Engineer: The target is a bacterial HPt domain-containing protein: MSDTPLLSVEETLERMSGDRDLLSSLFQLYMDDAPKKLRNLDEYADQGDFYQIERIAHSLKGASATVGATRLCQLAAELEKAAKAGSQEQMALLRSELGLTCDQTLESMREFCAGS

The starting binder is a nanobody: QVQLVESGGGSVQAGGSLRLSCAASGSVDSIYDMGWFRQAPGKEREGVAALLTGLGFPYYANSVKGRFTVSLDNAKNTVYLQMNSLKPEDTALYYCAASTDDRVIKLSLSKFQYWGQGTQVTVSA

This is the structural model for those sequences.
Amino acid sequence: MSDTPLLSVEETLERMSGDRDLLSSLFQLYMDDAPKKLRNLDEYADQGDFYQIERIAHSLKGASATVGATRLCQLAAELEKAAKAGSQEQMALLRSELGLTCDQTLESMREFCAGS
Amino acid sequence: QVQLVESGGGSVQAGGSLRLSCAASGSVDSIYDMGWFRQAPGKEREGVAALLTGLGFPYYANSVKGRFTVSLDNAKNTVYLQMNSLKPEDTALYYCAASTDDRVIKLSLSKFQYWGQGTQVTVSA
Repeated sequence: MSDTPLLSVEETLERMSGDRDLLSSLFQLYMDDAPKKLRNLDEYADQGDFYQIERIAHSLKGASATVGATRLCQLAAELEKAAKAGSQEQMALLRSELGLTCDQTLESMREFCAGS
Repeated sequence: QVQLVESGGGSVQAGGSLRLSCAASGSVDSIYDMGWFRQAPGKEREGVAALLTGLGFPYYANSVKGRFTVSLDNAKNTVYLQMNSLKPEDTALYYCAASTDDRVIKLSLSKFQYWGQGTQVTVSA
């Protein structure tokens, strides 16, 4: 069970000195980037390439932290740990959860970018 | 602990180009930003360019915008600084820097915790 929010917008804006335009720009970059990372992750999982899963999970963790996508950041950290440990069953569960959570997170980002 | 090793410095005439590299090792999982600072003789160390490692989002000092490009090779944990249209005032010791602080997107000394030894760039008129 996770109490972690999808997005921590207020905290993230504070880190950007209230610069809403910058945050919107970073959300737009994230919305383009995160699906690519998830597609690459699926490809590496099909190949059994734990090292590349670890690398993608690390990258997604950093991108998510930057934009305040706090739930995805947590899931990516768990995936990175599971990849280091070679825990295939845990990796499969986390990949499924990442996909669903990503869809929800991107929708929230679209709403933010559409508002004024 | 993060270790940073720079390379690629040298001497070039004004208008020329150089490419700096910085390889990170150690606890690289904790890094949110990587980038470049420089220090000319008798001056304070100043920010040049950096990027958010997760998104590849670059940010620059005004004095180098349009001339310098920072980029990242995630697979090698290596950040690059492509310096074009170099000027004598770009002459400095260039330091690679890394930050574990996710609080501020800013080219400030206080944000960055890890530093390389520096690589000299000399631009002659």

Where do they meet?

Analyst: On a mostly helical surface. From CDR2, binder Leu52, Leu55 and Phe57 cover a largely hydrophobic patch including target Leu22, Leu26, Leu29 and Thr66. CDR1 reaches target His58, and CDR3 meets target Arg15 and Met16. Numbering is sequential along each chain. Every structure and binding effect here is a computer prediction, not a measurement.

Engineer: Binder Leu52 rests against target Thr66. What does p.Leu52Trp do?

Analyst: It scores below the start, with no reliable binding pose. Perhaps these surroundings cannot accommodate the larger ring, but no contacts are available to confirm that.

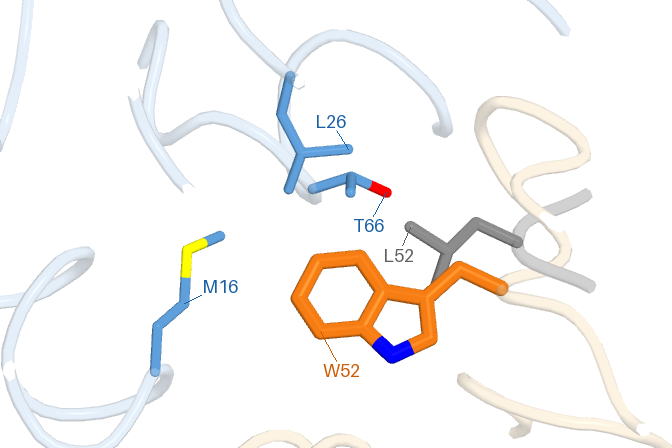
Position 52 in p.Leu52Trp near target Met16, Leu26 and Thr66, with the old side chain gray, the new one orange and target residues blue. In every panel, a dashed line is a polar contact in that particular model; only those that persist from model to model count as bonds in the text.

Engineer: And p.Val28Leu + p.Tyr32Trp + p.Leu55Glu? Val28 has no stable contact, Tyr32 grazes target Ala65, and Leu55 lies against target Leu26, Tyr30, Asp33, Ala63 and Thr66.

Analyst: The set is expected to hurt, and the pose is uncertain. I suspect Glu55, which would put a charge in a greasy pocket beside an aspartate.

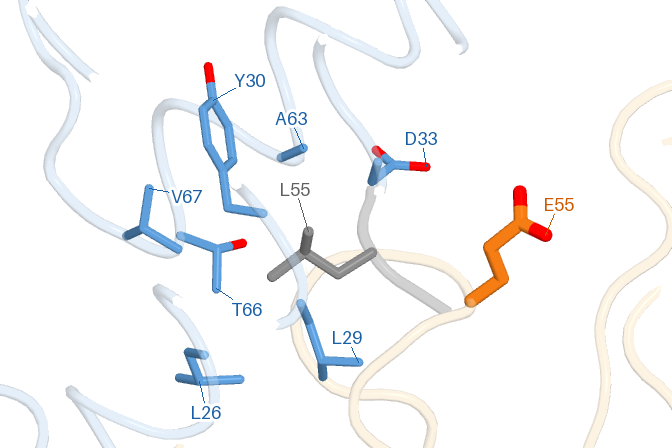
The p.Leu55Glu variant laid onto the earlier pose, with target Leu26, Tyr30 and Asp33.

Engineer: What about p.Leu52His + p.Gly54Tyr + p.Leu55Trp? Gly54, beside those leucines, brushes target Ser59, Gly62 and Ala63, among others.

Analyst: This also scores below the start, without a dependable pose. Three rings in one loop may crowd the helical surface, though I cannot separate their effects.

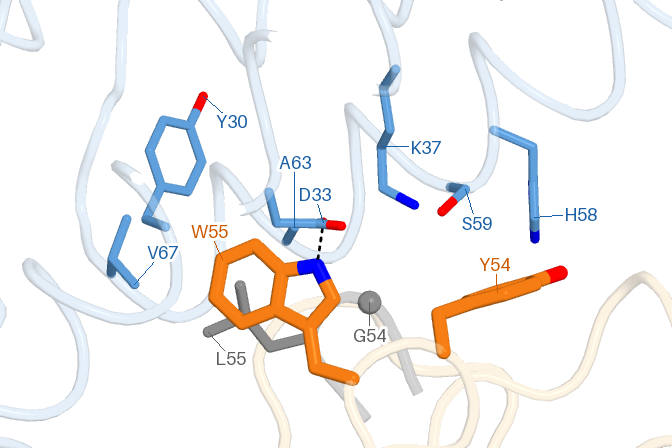
Substitutions p.Leu55Trp + p.Gly54Tyr with target Tyr30, Asp33, Ser59 and Ala63.

Engineer: Take p.Tyr32Trp + p.Val104Gln + p.Ser108Arg. Tyr32 only skims target Ala65, Val104 skims target Arg15, and Ser108 makes no consistent contact.

Analyst: It scores far above the start and becomes the working design. The pose shifts: Trp32 covers target Arg15, Ala65 and Thr66, Gln104 leans on Arg15, and binder Leu55 gains target Leu29. Arg108 stays clear. Larger side chains probably turn glancing contacts into real packing, but the credit belongs to the set.

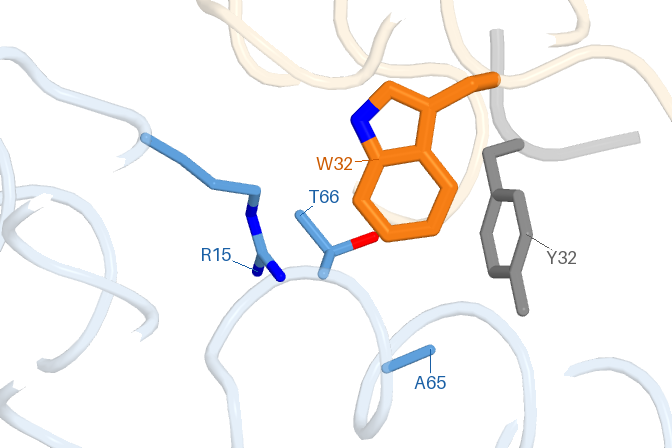
Substitution p.Tyr32Trp with target Arg15, Ala65 and Thr66.

Engineer: On that base, p.Leu52Ile + p.Phe57Tyr + p.Arg103Lys? Leu52 touches target Thr66, Phe57 spans target Leu22, Ser25, Leu26 and Leu29, and Arg103 lies against target Arg15 despite their like charges.

Analyst: That is expected to hurt. Ile52 and Lys103 hardly reach the target, Tyr57 drops Ser25, and binder Ile105 loses a backbone hydrogen bond to Arg15. These conservative swaps seem to loosen the fit.

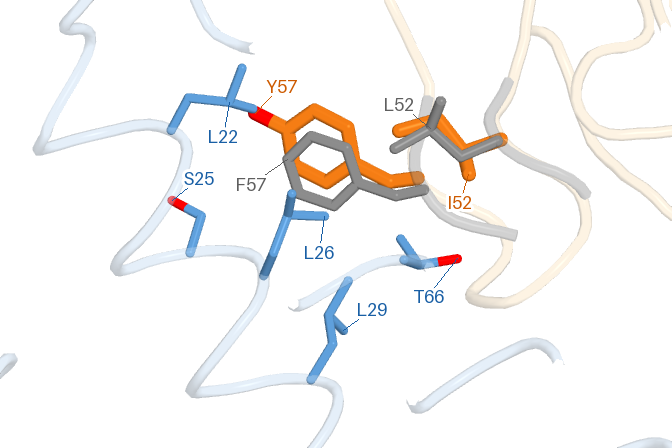
Substitutions p.Phe57Tyr + p.Leu52Ile with target Leu22, Ser25, Leu26, Leu29 and Thr66.

Engineer: How about p.Asp33His + p.Phe57Tyr + p.Asp102Asn? Phe57 has those same four partners, and neither binder aspartate holds a steady contact.

Analyst: It scores above the working design and replaces it. Asn102 packs against target Arg15 with a backbone hydrogen bond. Gln104 takes over from Ile105, bonding backbone to backbone with Arg15 and touching target Met16 and Leu22. Tyr57 keeps Leu22 and Leu26, while His33 stays unengaged. A better seated CDR3 may explain the gain.

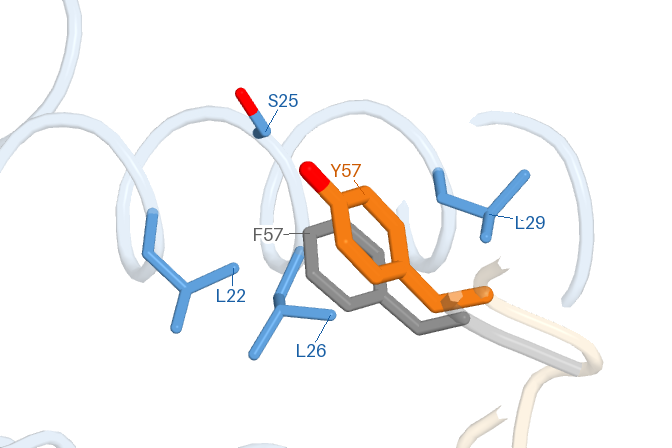
Substitution p.Phe57Tyr with target Leu22, Ser25, Leu26 and Leu29.

Engineer: Tyr57 now sits on target Leu22 and Leu26. What happens with p.Tyr57Trp?

Analyst: The design scores far below the working one. The pose moves, carrying Trp57 to target Leu29, Tyr30, Asp33, Ala63, Thr66 and Val67, while binder Leu52 and Leu55 lose target Leu26. The bigger ring apparently takes over Leu55's pocket, so its extra contacts come at the loop's expense.

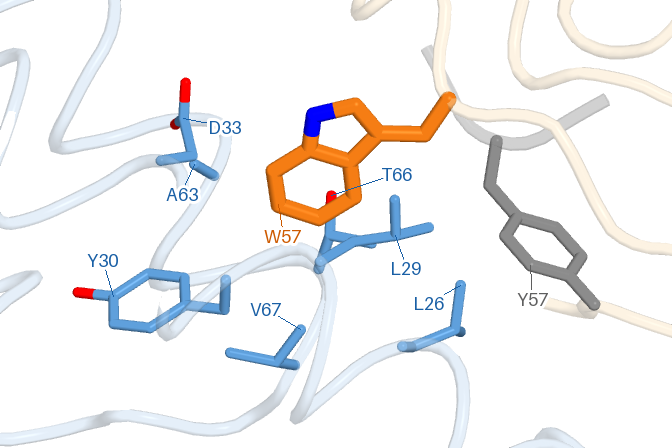
Substitution p.Tyr57Trp with target Leu29, Tyr30, Ala63 and Val67.

Engineer: Consider p.Trp32Tyr + p.Asn102Asp + p.Lys111Gln. Trp32 covers target Arg15, Ala65 and Thr66, Asn102 holds Arg15, and Lys111 has no regular partner.

Analyst: They are expected to hurt badly. The binder repositions, with Tyr32 at target His58, Lys61 and Gly62, and Asp102 at Ala65 and Thr66. New polar bonds form, but binder Leu52 and Leu55 leave target Leu26. Trp32 may have helped hold the earlier orientation.

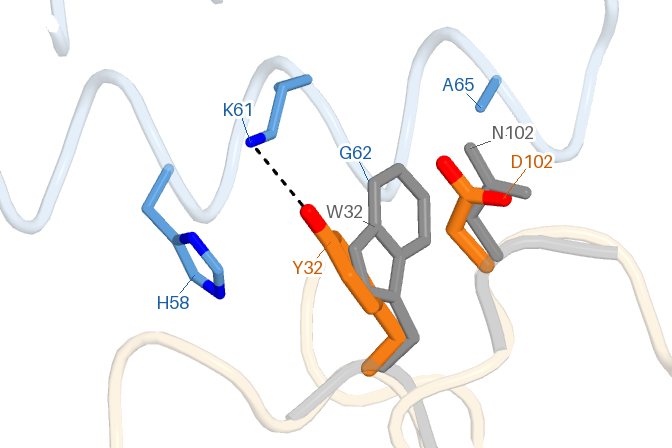
Substitutions p.Trp32Tyr + p.Asn102Asp, the old binder laid onto the new pose, with target His58, Lys61, Gly62 and Ala65.

Engineer: Gly54 lightly touches target Ser59, Gly62, Ala63 and Thr66. How does p.Gly54Ala fare?

Analyst: It scores below the working design. Ala54 presses on Gly62 and Ala63, the pose shifts, and binder Trp32 trades target Arg15, Ala65 and Thr66 for His58 and Gly62. Even a methyl group seems too much this close to the helix.

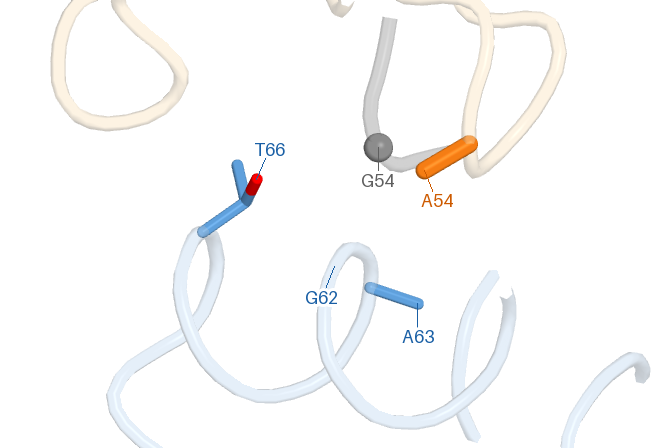
Substitution p.Gly54Ala with target Gly62, Ala63 and Thr66.

Engineer: And p.Asp29Thr + p.Asn102Trp + p.Gln104Val? Asp29 hydrogen-bonds to target His58, Asn102 and Gln104 both bond to target Arg15, and Gln104 also touches Met16 and Leu22.

Analyst: That scores far below the working design, and no credible pose emerges. Disturbing polar anchors in two loops at once is a plausible cause.

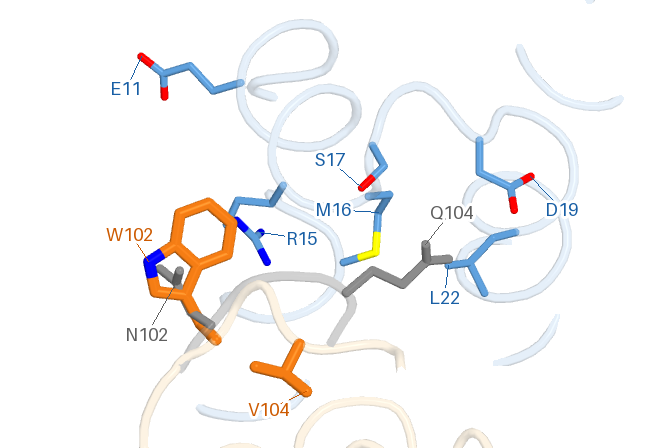
The p.Asn102Trp + p.Gln104Val variant laid onto the earlier pose, with target Arg15, Met16 and Leu22.

Engineer: Leu52 currently contacts target Leu26. What does p.Leu52Trp do in this background?

Analyst: Here it is expected to help, and it joins the working design. Trp52 bridges target Met16 and Thr66, and Gln104 gains a hydrogen bond to the Met16 backbone, although Trp32 gives up Arg15 and Thr66. The same substitution scored below the start, so the intervening changes probably created a setting that suits the ring.

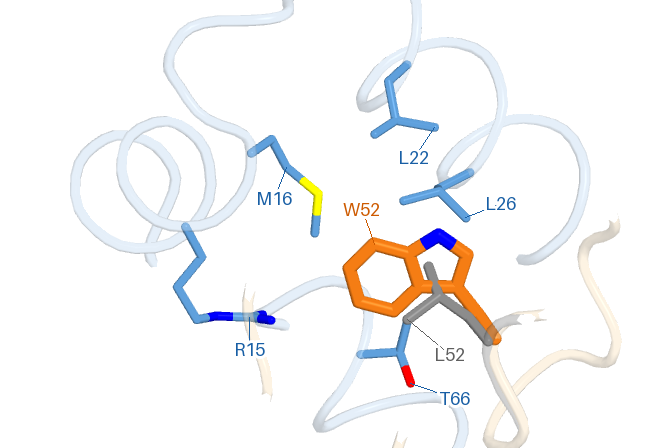
Substitution p.Leu52Trp with target Met16, Leu26 and Thr66.

Engineer: Asn102 packs against target Arg15 and makes a backbone hydrogen bond there. What about p.Asn102Asp alone?

Analyst: It scores about level, so Asn102 stays. Asp102 keeps both interactions. Shape and backbone geometry seem to matter more than charge here, which suggests this substitution alone does not explain the earlier loss alongside Tyr32.

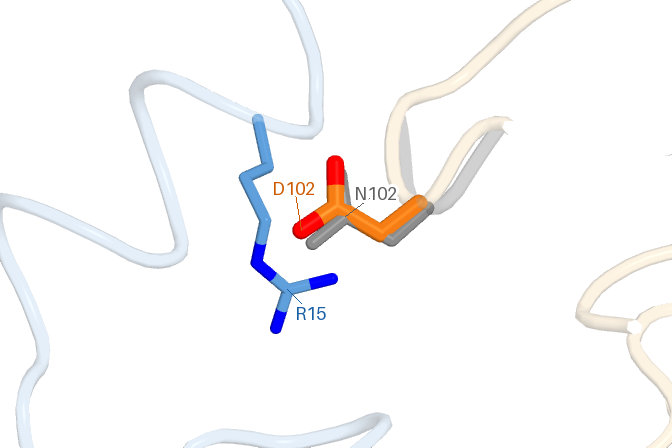
Substitution p.Asn102Asp with target Arg15.

Engineer: Then p.Trp32Tyr + p.Asn102Gln + p.Gln104Arg? Trp32 rests on target Ala65, Asn102 on Arg15, and Gln104 engages Arg15, Met16 and Leu22.

Analyst: The result scores far below the working design. Arg104 adds a salt bridge to target Asp19 but lacks the bond to the Met16 backbone, while Tyr32 and Gln102 only graze their partners. The new charge pair apparently cannot repay those losses.

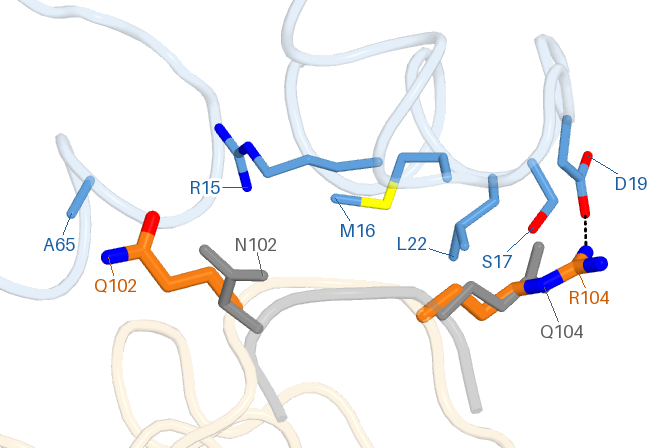
Substitutions p.Gln104Arg + p.Asn102Gln with target Arg15, Met16 and Asp19.

Engineer: What of p.Val28Thr + p.Trp52Ile + p.Tyr57Phe? Val28 is unengaged, Trp52 spans target Met16 and Thr66, and Tyr57 now covers target Leu22, Ser25, Leu26 and Leu29.

Analyst: It is expected to hurt. Thr28 remains free and Phe57 keeps all four partners, but Ile52 only brushes Leu26 and Thr66, and Gln104 loses its Met16 hydrogen bond. An underfilled space at position 52 is the likeliest reason.

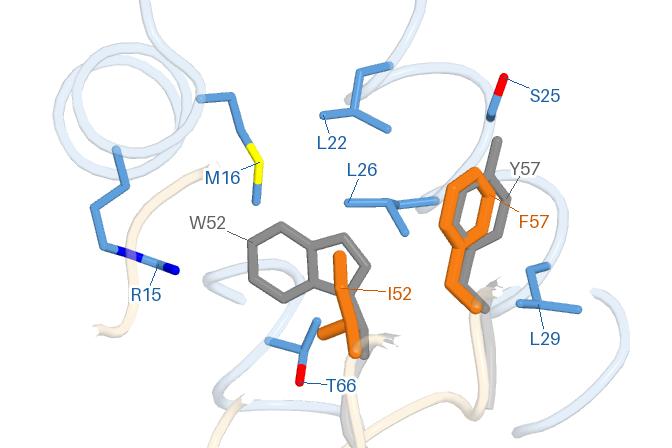
Substitutions p.Tyr57Phe + p.Trp52Ile with target Met16, Leu22, Leu26 and Thr66.

Engineer: And p.Gly54Ala + p.Leu55Tyr + p.Tyr57Phe? Gly54 skirts target Gly62 and Ala63, Leu55 nestles among target Leu26, Leu29, Tyr30, Ala63 and Thr66, and Tyr57 covers Leu22, Ser25, Leu26 and Leu29.

Analyst: This scores far below the working design. Tyr55 hydrogen-bonds to target Asp33 but misses Leu26 and Thr66. Ala54 meets Thr66, and Phe57 preserves the ring's contacts. A poorer fit at 55 probably compounds the cost of alanine at 54.

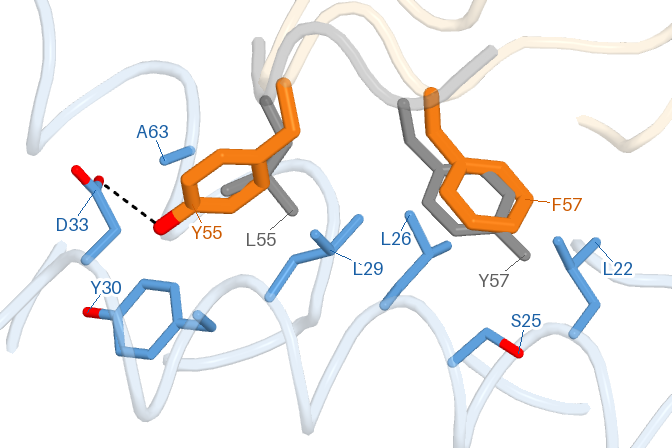
Substitutions p.Leu55Tyr + p.Tyr57Phe with target Leu26, Leu29, Tyr30 and Asp33.

Engineer: Gln104 bonds to the backbones of target Arg15 and Met16 and touches Met16 and Leu22. How does p.Gln104Trp compare?

Analyst: No real change is predicted, and Gln104 is retained. Trp104 keeps the Arg15 backbone bond and the packing, but not the Met16 hydrogen bond. Its broader surface may compensate.

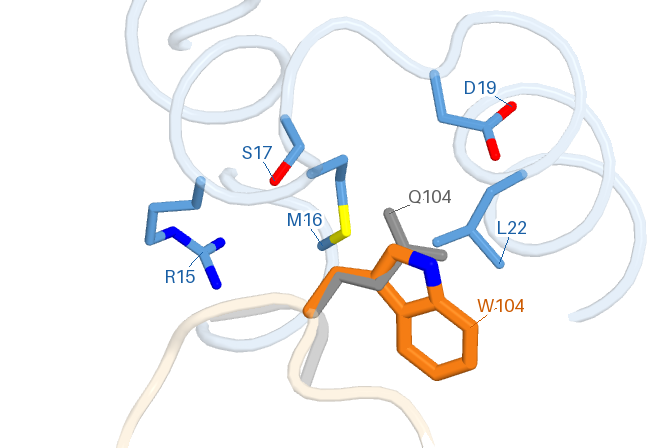
Substitution p.Gln104Trp with target Arg15, Met16 and Leu22.

Engineer: What about p.Leu55Phe + p.Tyr57Phe + p.Arg103Gly? Leu55 and Tyr57 share target Leu26 and Leu29, and Arg103 lies along target Arg15.

Analyst: Together they are expected to hurt considerably. Phe55 reaches target Asp33 and Val67 but leaves Leu26, Phe57 drops Ser25, and Gly103 scarcely meets Arg15. Binder Gln104 swaps its Met16 hydrogen bond for one to Asp19, and binder Asp29 loses target His58. The cost probably spreads across several loops.

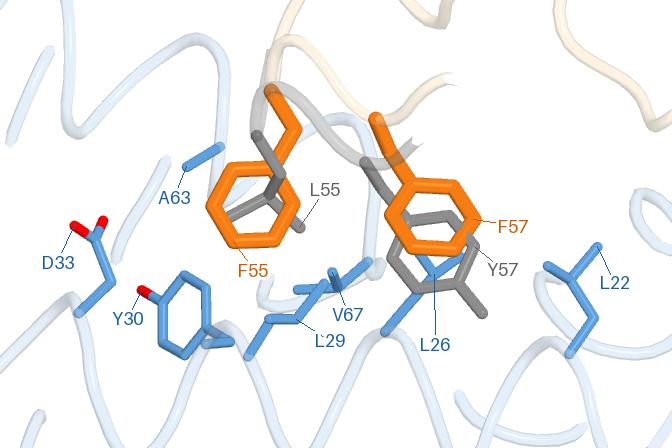
Substitutions p.Leu55Phe + p.Tyr57Phe with target Leu26, Leu29, Tyr30 and Val67.

Engineer: Which design comes out best overall?

Analyst: The one carrying p.Tyr32Trp + p.Asp33His + p.Leu52Trp + p.Phe57Tyr + p.Asp102Asn + p.Val104Gln + p.Ser108Arg. It scores far above the start, with a confidently predicted interface.

Its sequence is: QVQLVESGGGSVQAGGSLRLSCAASGSVDSIWHMGWFRQAPGKEREGVAALWTGLGYPYYANSVKGRFTVSLDNAKNTVYLQMNSLKPEDTALYYCAASTDNRQIKLRLSKFQYWGQGTQVTVSA

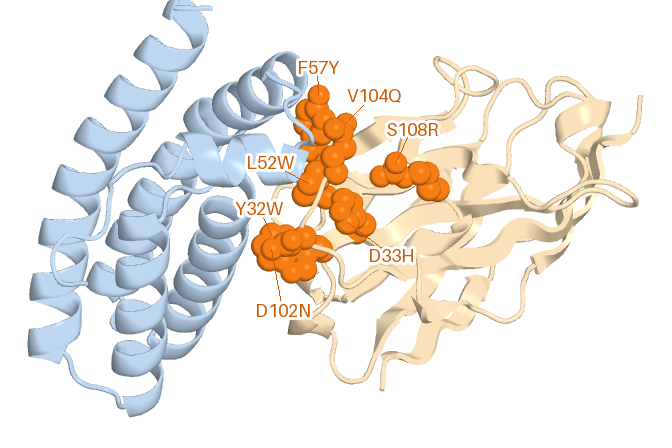
The final complex, with the target pale blue, the binder pale orange and side chains that differ from the start as orange spheres.

Engineer: So what does this target want from a binder?

Analyst: The predictions favor a closely fitted CDR2 over the hydrophobic patch: glycine at 54, leucine at 55, and tyrosine or perhaps phenylalanine at 57. Tryptophan at 52 bridges target Met16 and Thr66, but is expected to help only in the right background.

Around that core, they favor Asp29 bonding to target His58, Trp32 against target Ala65, and CDR3 holding target Arg15 and Met16, with asparagine or aspartate at 102, arginine at 103, and glutamine or tryptophan at 104.

They argue against alanine at 54, tryptophan at 57, and charge or rings at 55, although that position only ever changes alongside others. New polar bonds are not expected to help when they come at the cost of packing on target Leu26 or the hold on Arg15 and Met16.